# Fitting a minibinder to a mycobacterial F420 reductase

A site made of strand, helix and loop poses a mixed chemical problem: backbone groups need hydrogen-bond partners, greasy side chains need cover, and charges need water or a countercharge. Here the site belonged to an NADPH-dependent F420 reductase from Mycobacterium, and the binder had 63 residues. All structures and changes in binding were computed, not measured.

Target sequence: MHNPDDPKYASLGTVESNESAAAASDVVVLCTPWQGTHQAVQSCGDLSGKVVIDCTNPLTPDFTALEVGLTTSGAEQVAVWASGARVCKAMNQIGAPMMDAPQLPGTPVMFVCGDDDDAKSVTAALVTELGFEAVDAGELRLARLLEPYALLWIHLALRRGFGTNFGFGLLRGQS

Starting binder: MLQVVLISDASLNDEEIEELIEELYKKKKSDISVYIKDPDNNFLAIRVPIELVKDVLKKIFPI

In silico complex, binder last:
């Protein structure tokens, strides 16, 4: 048990519940394994009106398949659990070593989907700051595409010998 | 300035948490709160201004 009121830590932080931390925030970023994500959302308390960025991938424990998909998605389930939140799917599409200023010969793409345009704008700004080209992929139901897309990156990294030093780019022709 | 809380199950020991807090404080001296796991749940919560989210992500690595 930590005591944030100890004079040693008084200027650095407090011990609060996840609910208190989420209440004080405009944006909640879920960085949990899928198996813990429902509990993590519940620990945050009332998320109505908040931007929730779902970075999770609804993977089987061996990382070979999705636990949910096709007619639903992990992000849509998060939206049910976090009733009233403005859920976006993003930051799930490339491994953690690439999530800060990826050192690649081009700018990797990061898709964003969600049902609230202002929440998507906030999410896209963060994604851009991390060094990605943010691309709006549409409504939250498009997480049904983005989660298996993320699994492709995971498969290449873990099963095809790519390691983690790669990403995908979106190449466009002249318009 | 938007406040962002990152929720993770990362296992950071006390030294790693103190180091993270010191690094964040050097970059921004206000609007930083780091909530160490409370006894009633299994999650680390770190609340920072949006410009510091990338520094926190370096320390909490989901796939």
């Amino acid at each position: 048990m930590h005591n944030p009121d100890d004079p040693k830590y008084a200027s650095l932080g407090t011990v609060e519940s996840n609910e208190s931390a989420a209440a004080a925030s405009d944006v909640v970023v879920l960085c949990t394994p899928w198996q813990g994500t429902h509990q993590a959302v519940q620990s945050c308390g009332d998320l109505s009106g908040k931007v929730v960025i779902d970075c999770t991938n609804p993977l089987t424990p061996d990382f070979t398949a999705l636990e949910v998909g096709l007619t639903t998605s992990g992000a849509e389930q998060v939206a049910v659990w976090a009733s009233g939140a403005r859920v976006c799917k993003a930051m799930n599409q490339i491994g953690a070593p690439m999530m800060d200023a990826p050192q690649l010969p081009g700018t990797p793409v990061m898709f964003v989907c969600g049902d609230d345009d202002d929440a998507k704008s906030v999410t896209a700004a963060l994604v851009t700051e991390l060094g990605f080209e943010a691309v709006d992929a549409g409504e939250l139901r498009l997480a049904r595409l983005l989660e298996p897309y993320a699994l492709l990156w995971i498969h290449l990294a873990l099963r095809r010998g790519f390691g983690t030093n790669f990403g995908f780019g979106l190449l466009r022709g002249q318009s | 300035m938007l406040q962002v809380v990152l929720i993770s199950d990362a296992s950071l020991n006390d030294e790693e948490i103190e180091e993270l807090i010191e690094e964040l404080y050097k970059k921004k001296k206000s609007d930083i709160s780091v909530y160490i796991k409370d006894p009633d749940n299994n999650f680390l919560a770190i609340r920072v201004p949006i410009e510091l989210v990338k520094d926190v992500l370096k320390k909490i690595f989901p796939i």

Each design was made from the best design so far. Residues belong to the binder unless marked as the target's.

## Serine in place of Val34, leucine in place of Phe43, serine in place of Ile50

Phe43, on the third strand, lay against target Thr32, Gln39, Ala40 and Ser43. Second-strand Val34 and second-helix Ile50 only grazed the target.

What the swaps did, basically, was boost predicted binding, and all were carried forward. Leu43 kept target Gln39 and Ala40, while both serines stayed peripheral. Leucine may have fitted more easily, or serine may have suited exposed positions.

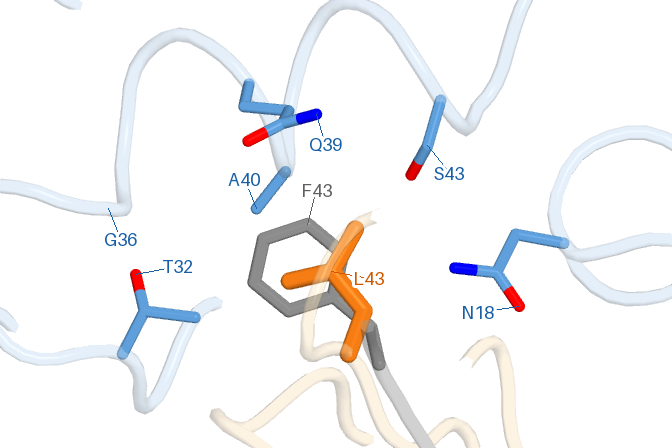
Leucine (orange) in place of Phe43 (gray), with target residues including Gln39 and Ala40 in blue. The close-ups each come from a single predicted structure, whose polar contacts are dashed; the description keeps to bonds found in a majority of the models.

## Tyrosine in place of Met1, alanine in place of Leu43

Terminal Met1 brushed target Asp26, and Leu43 covered target Gln39 and Ala40.

Under these swaps, predicted affinity went down. Tyr1 found no steady partner, and Ala43 only skimmed target Asn18 and Ser43. A methyl group was probably too short to cover the target helix.

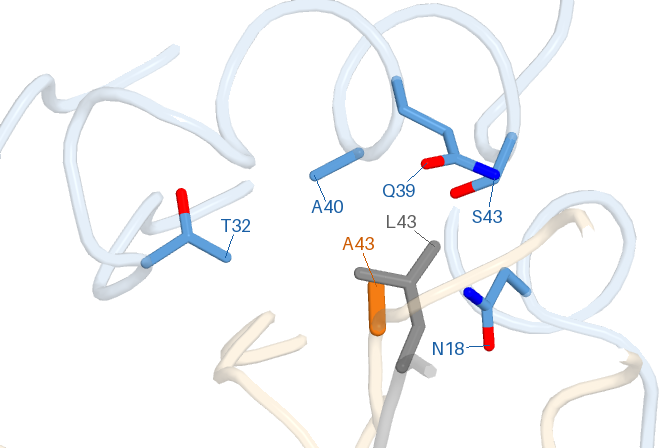
Alanine in place of Leu43, near target Gln39, Ala40 and Ser43.

## Leucine in place of Ile7, lysine in place of Tyr35

First-strand Ile7 nestled against target Leu30 and Cys44; second-strand Tyr35 met target His2 and Tyr9.

Relative to the best design so far, the pair weakened the modelled association. Both new residues kept those partners, so their contacts did not explain the loss, although Leu57 left target Met99.

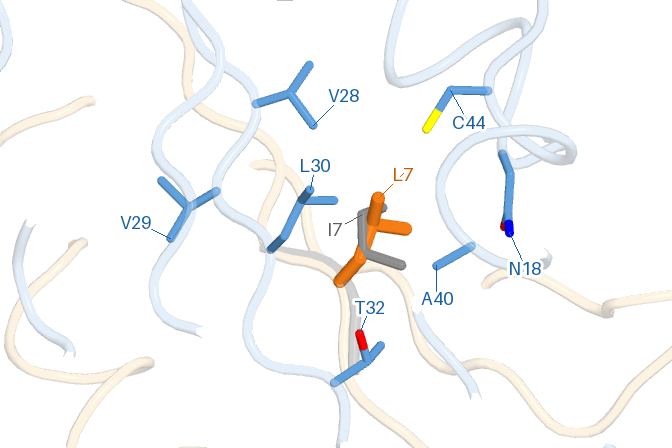
Leucine in place of Ile7, near target Leu30 and Cys44.

## Glutamate in place of Tyr35, histidine in place of Asn41, valine in place of Lys54

Tyr35 touched target His2 and Tyr9, loop residue Asn41 hydrogen-bonded to target Gln39, and second-helix Lys54 grazed target Met99 and Leu130.

The effect on predicted binding was detrimental. Val54 met target Leu130, but Glu35 lost the ring's partners and His41 touched target Gln39 without the hydrogen bond. Either loss could have mattered.

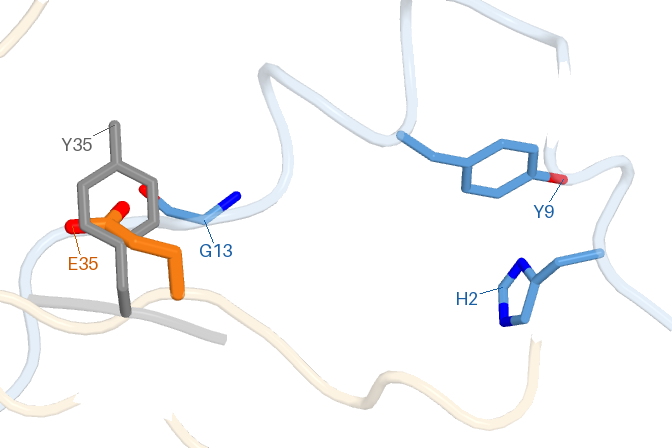
Glutamate in place of Tyr35, near target His2 and Tyr9.

## Phenylalanine in place of Leu2, alanine in place of Leu6, serine in place of Asp14

Leu2 rested on target Asp26, and first-strand Leu6 on target Val29 and Cys31. First-helix Asp14 had no steady partner.

These swaps reduced predicted binding. Phe2 added target Val27 and Val122, but Ala6 scarcely reached target Val29. Lost hydrophobic cover along the strand plausibly outweighed any gain.

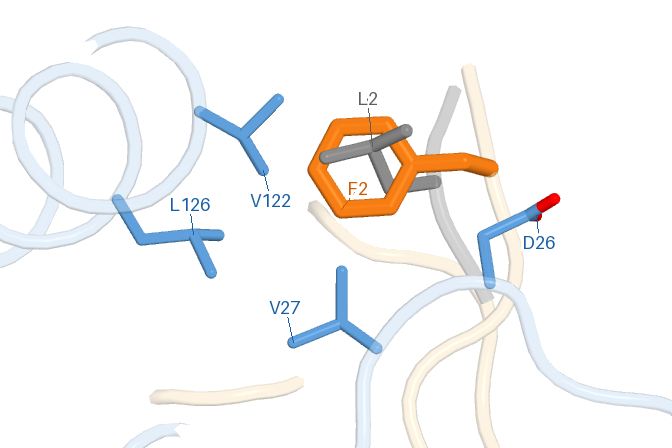
Phenylalanine in place of Leu2, near target Asp26, Val27 and Val122.

## Proline in place of Glu51, leucine in place of Ile63

Second-helix Glu51 brushed target Glu129, while terminal Ile63 lay against target Phe63 and Trp153.

Computed affinity held steady, and neither swap was kept. Leu63 traded target Trp153 for target Ile154 and Leu158, retaining its backbone bond to target Ala96. One greasy contact apparently served about as well as another.

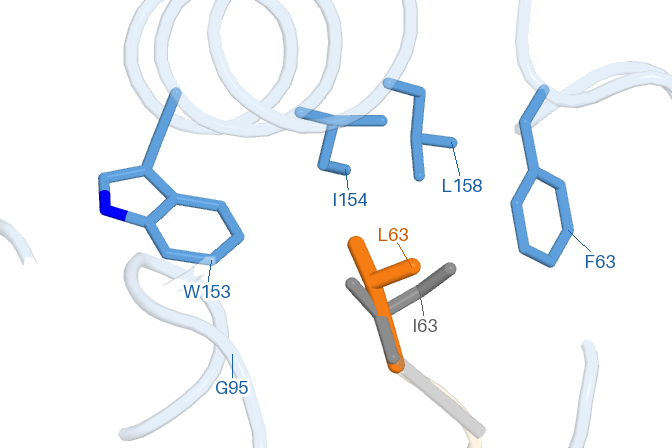
Leucine in place of Ile63, near target Phe63, Ile154 and Leu158.

## Phenylalanine in place of Val5, glutamine in place of Leu43

First-strand Val5 sat among target Ala21, Ala22, Ser25 and Val28; Leu43 covered target Gln39 and Ala40.

Against the best design so far, the modelled association weakened. Phe5 kept the backbone bonds but exchanged target Ser25 for target Asn18, and Gln43 made only glancing contact. Crowding by the ring and lost hydrophobic cover were both plausible causes.

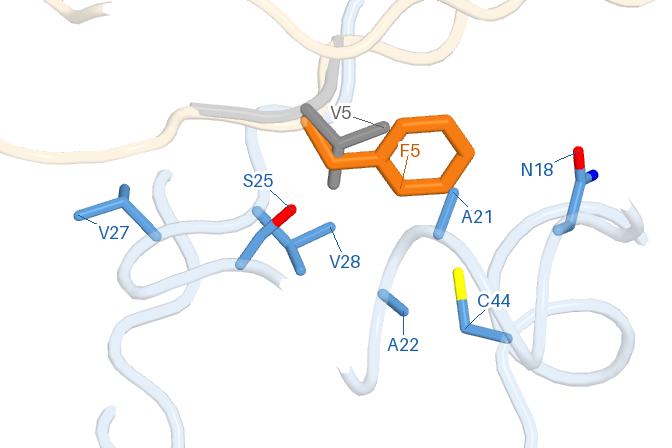
Phenylalanine in place of Val5, near target Asn18, Ala21 and Ala22.

## Alanine in place of Val4, phenylalanine in place of Leu6

Along the first strand, Val4 met target Val27, and Leu6 met target Val29 and Cys31.

The predicted effect was unfavorable. Ala4 retained only faint contact, while Phe6 reached nothing new. Extra bulk at one position seemingly could not repay its removal at another.

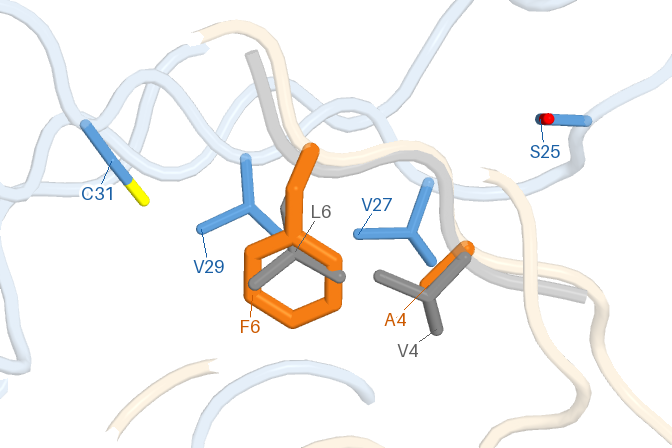
Alanine in place of Val4 and phenylalanine in place of Leu6, near target Val27, Val29 and Cys31.

## Glutamine in place of Met1, aspartate in place of Glu18

Met1 grazed target Asp26, and first-helix Glu18 hydrogen-bonded to the backbone of the target's own Met1.

The swaps basically left predicted binding as it was, and were dropped. The shorter Asp18 lost that bond, suggesting that a link to a presumably mobile chain end was worth little.

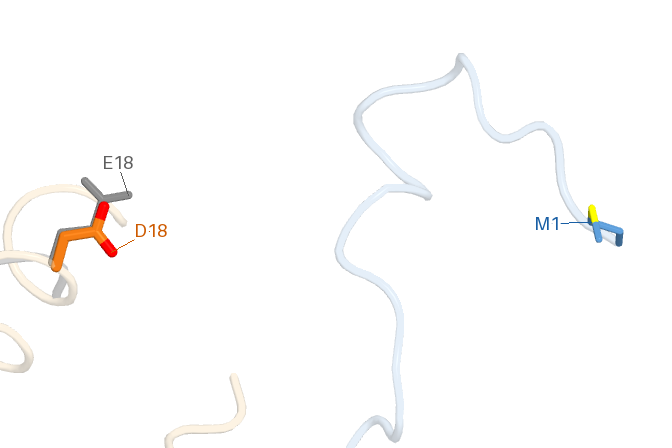
Aspartate in place of Glu18, near target Met1.

## Alanine in place of Ile32, threonine in place of Ile36, histidine in place of Asn41

Loop residue Ile32 had no steady partner, second-strand Ile36 touched target Glu16 and Ser17, and Asn41 hydrogen-bonded to target Gln39.

Under these swaps, expected affinity stayed about level, and none was kept. Thr36, branched like isoleucine, held the same partners. His41 again lost the hydrogen bond, which therefore looked dispensable.

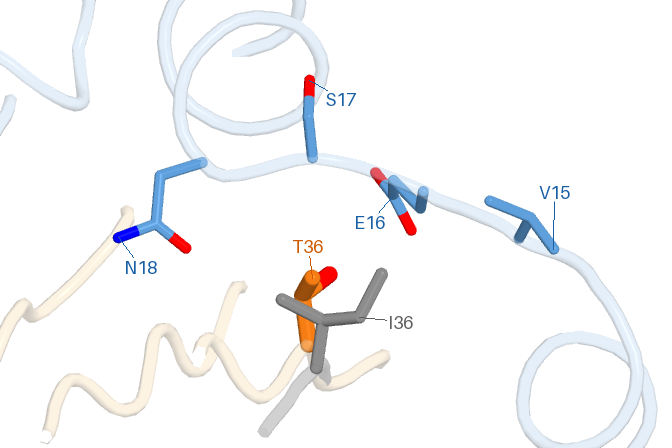
Threonine in place of Ile36, near target Glu16 and Ser17.

## Aspartate in place of Val5, phenylalanine in place of Ile7

Val5 faced target Ala21, Ala22, Ser25 and Val28, while Ile7 faced target Leu30 and Cys44.

Relative to the best design so far, the pair greatly weakened the predicted association. Asp5 hydrogen-bonded to target Ser25 but abandoned the nonpolar partners. Phe7 left target Leu30, and Gln3 lost its backbone bond to target Val27. Burying a charge beside a bulky ring probably strained the strand pairing.

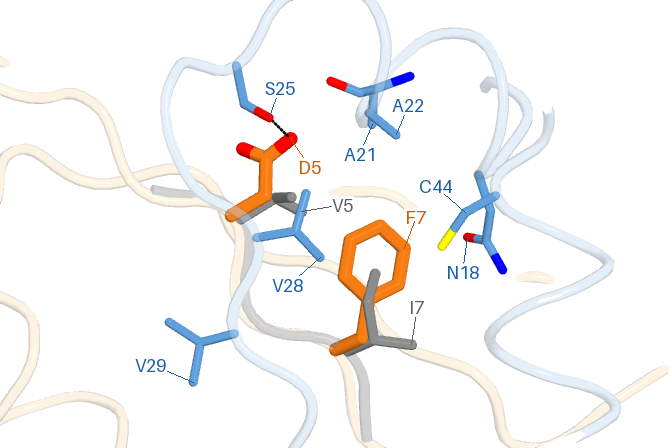
Aspartate in place of Val5 and phenylalanine in place of Ile7, near target Ser25, Val28 and Cys44.

## Tryptophan in place of Ile7, aspartate in place of Ser8

Besides its side-chain contacts, Ile7 made backbone hydrogen bonds with target Val29 and Cys31. Neighboring Ser8 skimmed target Cys31 and Thr32.

The effect on computed binding was severely detrimental. Asp8 reached target Pro33, but Trp7 lost those bonds and isoleucine's snug contacts. The indole was probably too large to let the strands lie together.

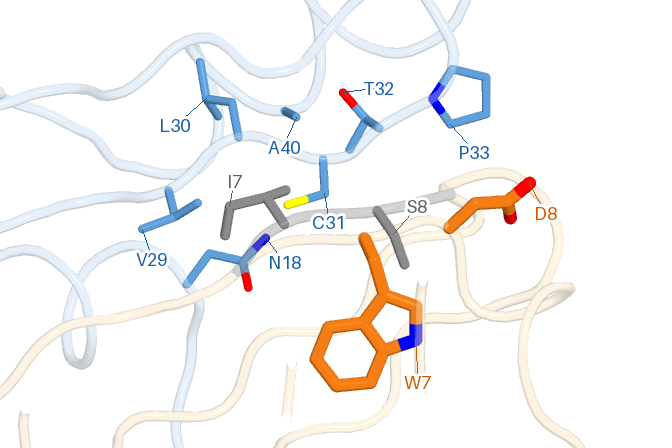
Tryptophan in place of Ile7 and aspartate in place of Ser8, near target Val29, Cys31 and Pro33.

## Leucine in place of Ser8, phenylalanine in place of Ile32

Ser8 lightly touched target Cys31 and Thr32; Ile32 had no lasting contact.

What this pair did was reduce predicted binding. Yet Leu8 settled against target Cys31 and Phe32 against target Leu12, so the contacts left the decline unexplained.

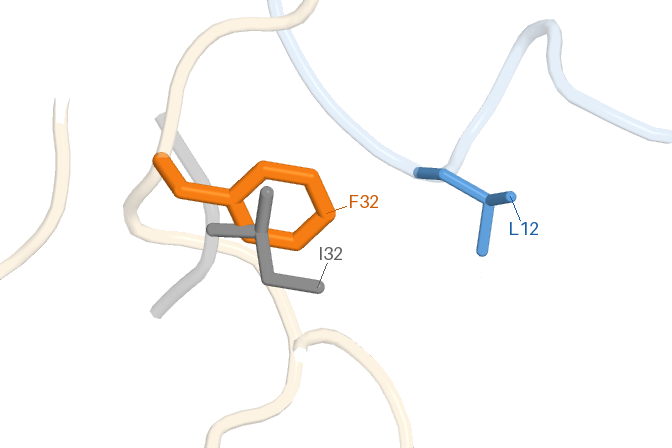
Phenylalanine in place of Ile32, near target Leu12.

## Asparagine in place of Gln3, proline in place of Ile32

First-strand Gln3 paired through its backbone with target Asp26 and Val27, while Ile32 remained unengaged.

Under these swaps, predicted affinity went up, and both were carried forward. Asn3 kept the pairing, and Pro32 just brushed target Tyr9. Elsewhere, Arg47 gained hydrogen bonds to target Ala24 and Ser25, and Ile63 reached target Ile154. The benefit may have been indirect, perhaps through proline stiffening its loop.

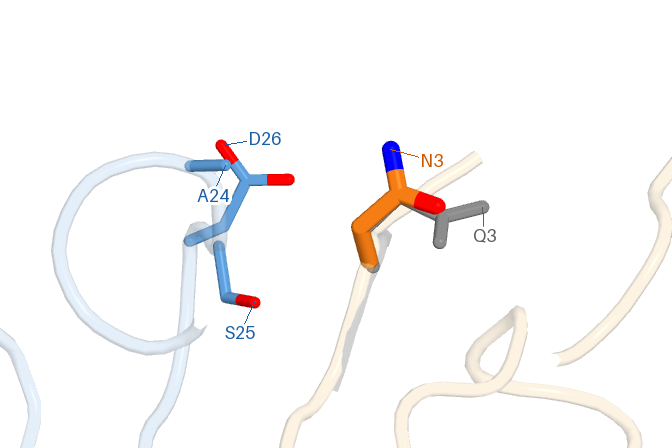
Asparagine in place of Gln3, near target Ala24, Ser25 and Asp26.

## Glycine in place of Glu51, lysine in place of Phe61

Glu51 grazed target Glu129. Phe61, in the binder's tail, leaned on target Cys55, Asn92 and Ala96.

Relative to the best design so far, the swaps strengthened the modelled association, and both were kept. Lys61 lay along target Cys55, Gly95, Ala96 and Met99 and hydrogen-bonded to the backbone of target Met91 and Ile94. Lysine offers a greasy stem and a tip that can satisfy carbonyls, which likely helped, though removing an acid near target Glu129 may also have contributed.

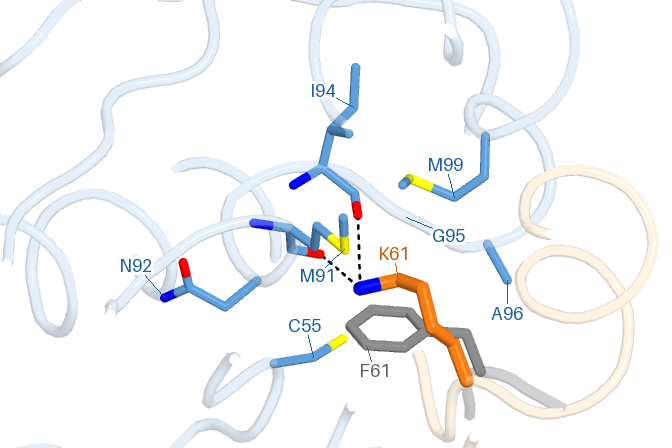
Lysine in place of Phe61, near target Met91, Ile94 and Ala96.

## Valine in place of Ile7, tyrosine in place of Arg47

Ile7 now touched target Leu30, Ala40 and Cys44. Third-strand Arg47 hydrogen-bonded to target Ala24 and Ser25.

The effect on predicted binding was detrimental. Val7 kept its backbone bonds but lost the side-chain contacts, and Tyr47 lost the bond to target Ser25. Valine was probably a carbon too short.

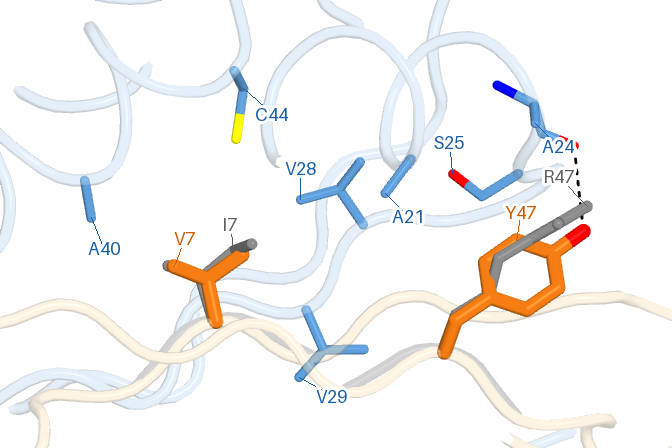
Valine in place of Ile7 and tyrosine in place of Arg47, near target Ala24, Ser25, Ala40 and Cys44.

## Tryptophan in place of Leu6, valine in place of Lys37, tryptophan in place of Lys58

Leu6 covered target Val29 and Cys31, second-strand Lys37 brushed target Met1, and second-helix Lys58 formed a salt bridge with target Asp100.

Together, the swaps sharply reduced predicted binding. Trp6 added target Met91 and Val37 met target Glu16 through Asn18, but the salt bridge vanished and the binder shifted. The large rings may have forced a poorer seating.

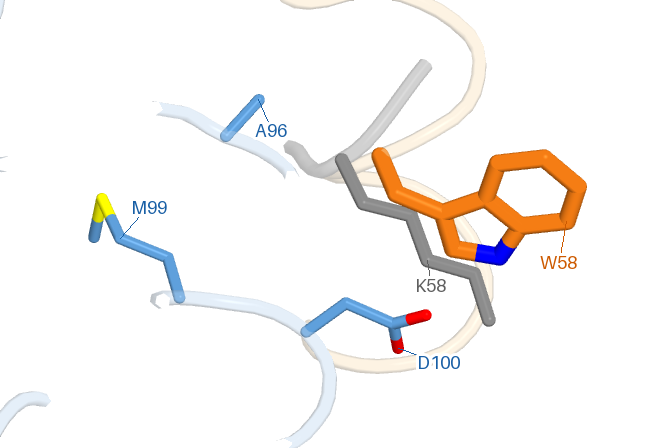
Tryptophan in place of Lys58, near target Met99 and Asp100.

## Methionine in place of Leu2, leucine in place of Tyr35

Leu2 rested on target Asp26, and Tyr35 now hydrogen-bonded to the backbone of target Met1.

Under this pair, computed affinity fell. Met2 added target Val27, Val122 and Leu126, but Leu35 lacked tyrosine's hydrogen bond, and Arg47 exchanged its bond to target Ser25 for a salt bridge with target Glu16. Losing tyrosine was a plausible cause, though not an isolated one.

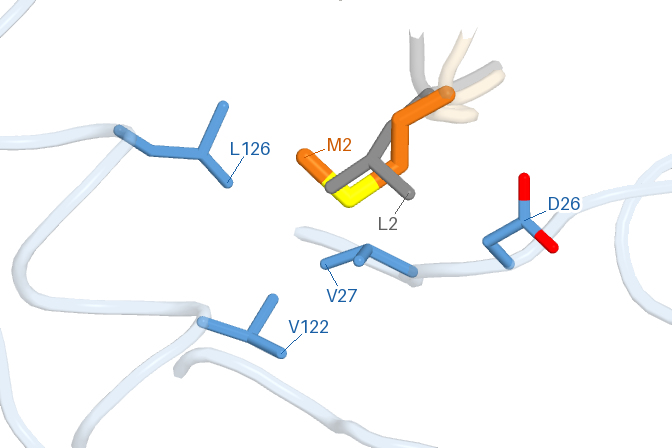
Methionine in place of Leu2, near target Val27, Val122 and Leu126.

## The resulting binder and the target's preferences

The best design overall came from the swaps at positions 51 and 61. It carried Asn3, Pro32, Ser34, Leu43, Ser50, Gly51 and Lys61, and was predicted to bind far better than the start.

Final binder: MLNVVLISDASLNDEEIEELIEELYKKKKSDPSSYIKDPDNNLLAIRVPSGLVKDVLKKIKPI

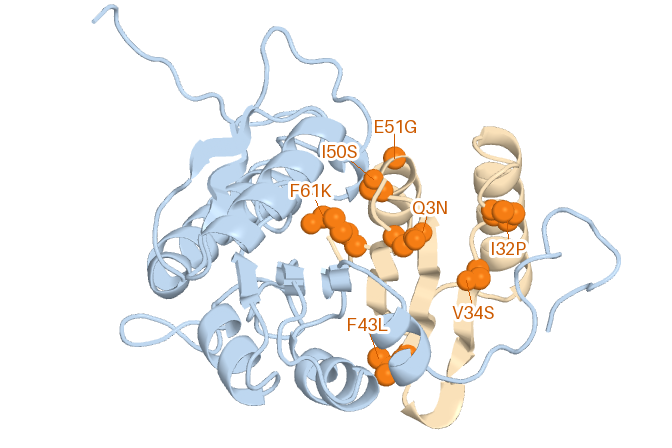
The final complex, with the target pale blue, the binder pale orange and changed side chains as orange spheres.

Because swaps came in groups, individual preferences remained inferences. The predictions favored a first strand paired with the target backbone from Asp26 to Cys31, bearing medium-sized aliphatic side chains: Val4, Val5, Leu6 and especially Ile7. Around it, they favored Leu43 against the target helix, Tyr35 near the target's amino terminus, Arg47 as a hydrogen-bond donor and Lys58 opposite target Asp100. In the tail, they favored Lys61 reaching the target backbone, with isoleucine or leucine at position 63.

They argued against large rings at positions 5 to 7, charge at position 5, and trimming positions 4, 6, 7 or 43 until contact was lost. Fit appeared to matter more than touching additional target residues.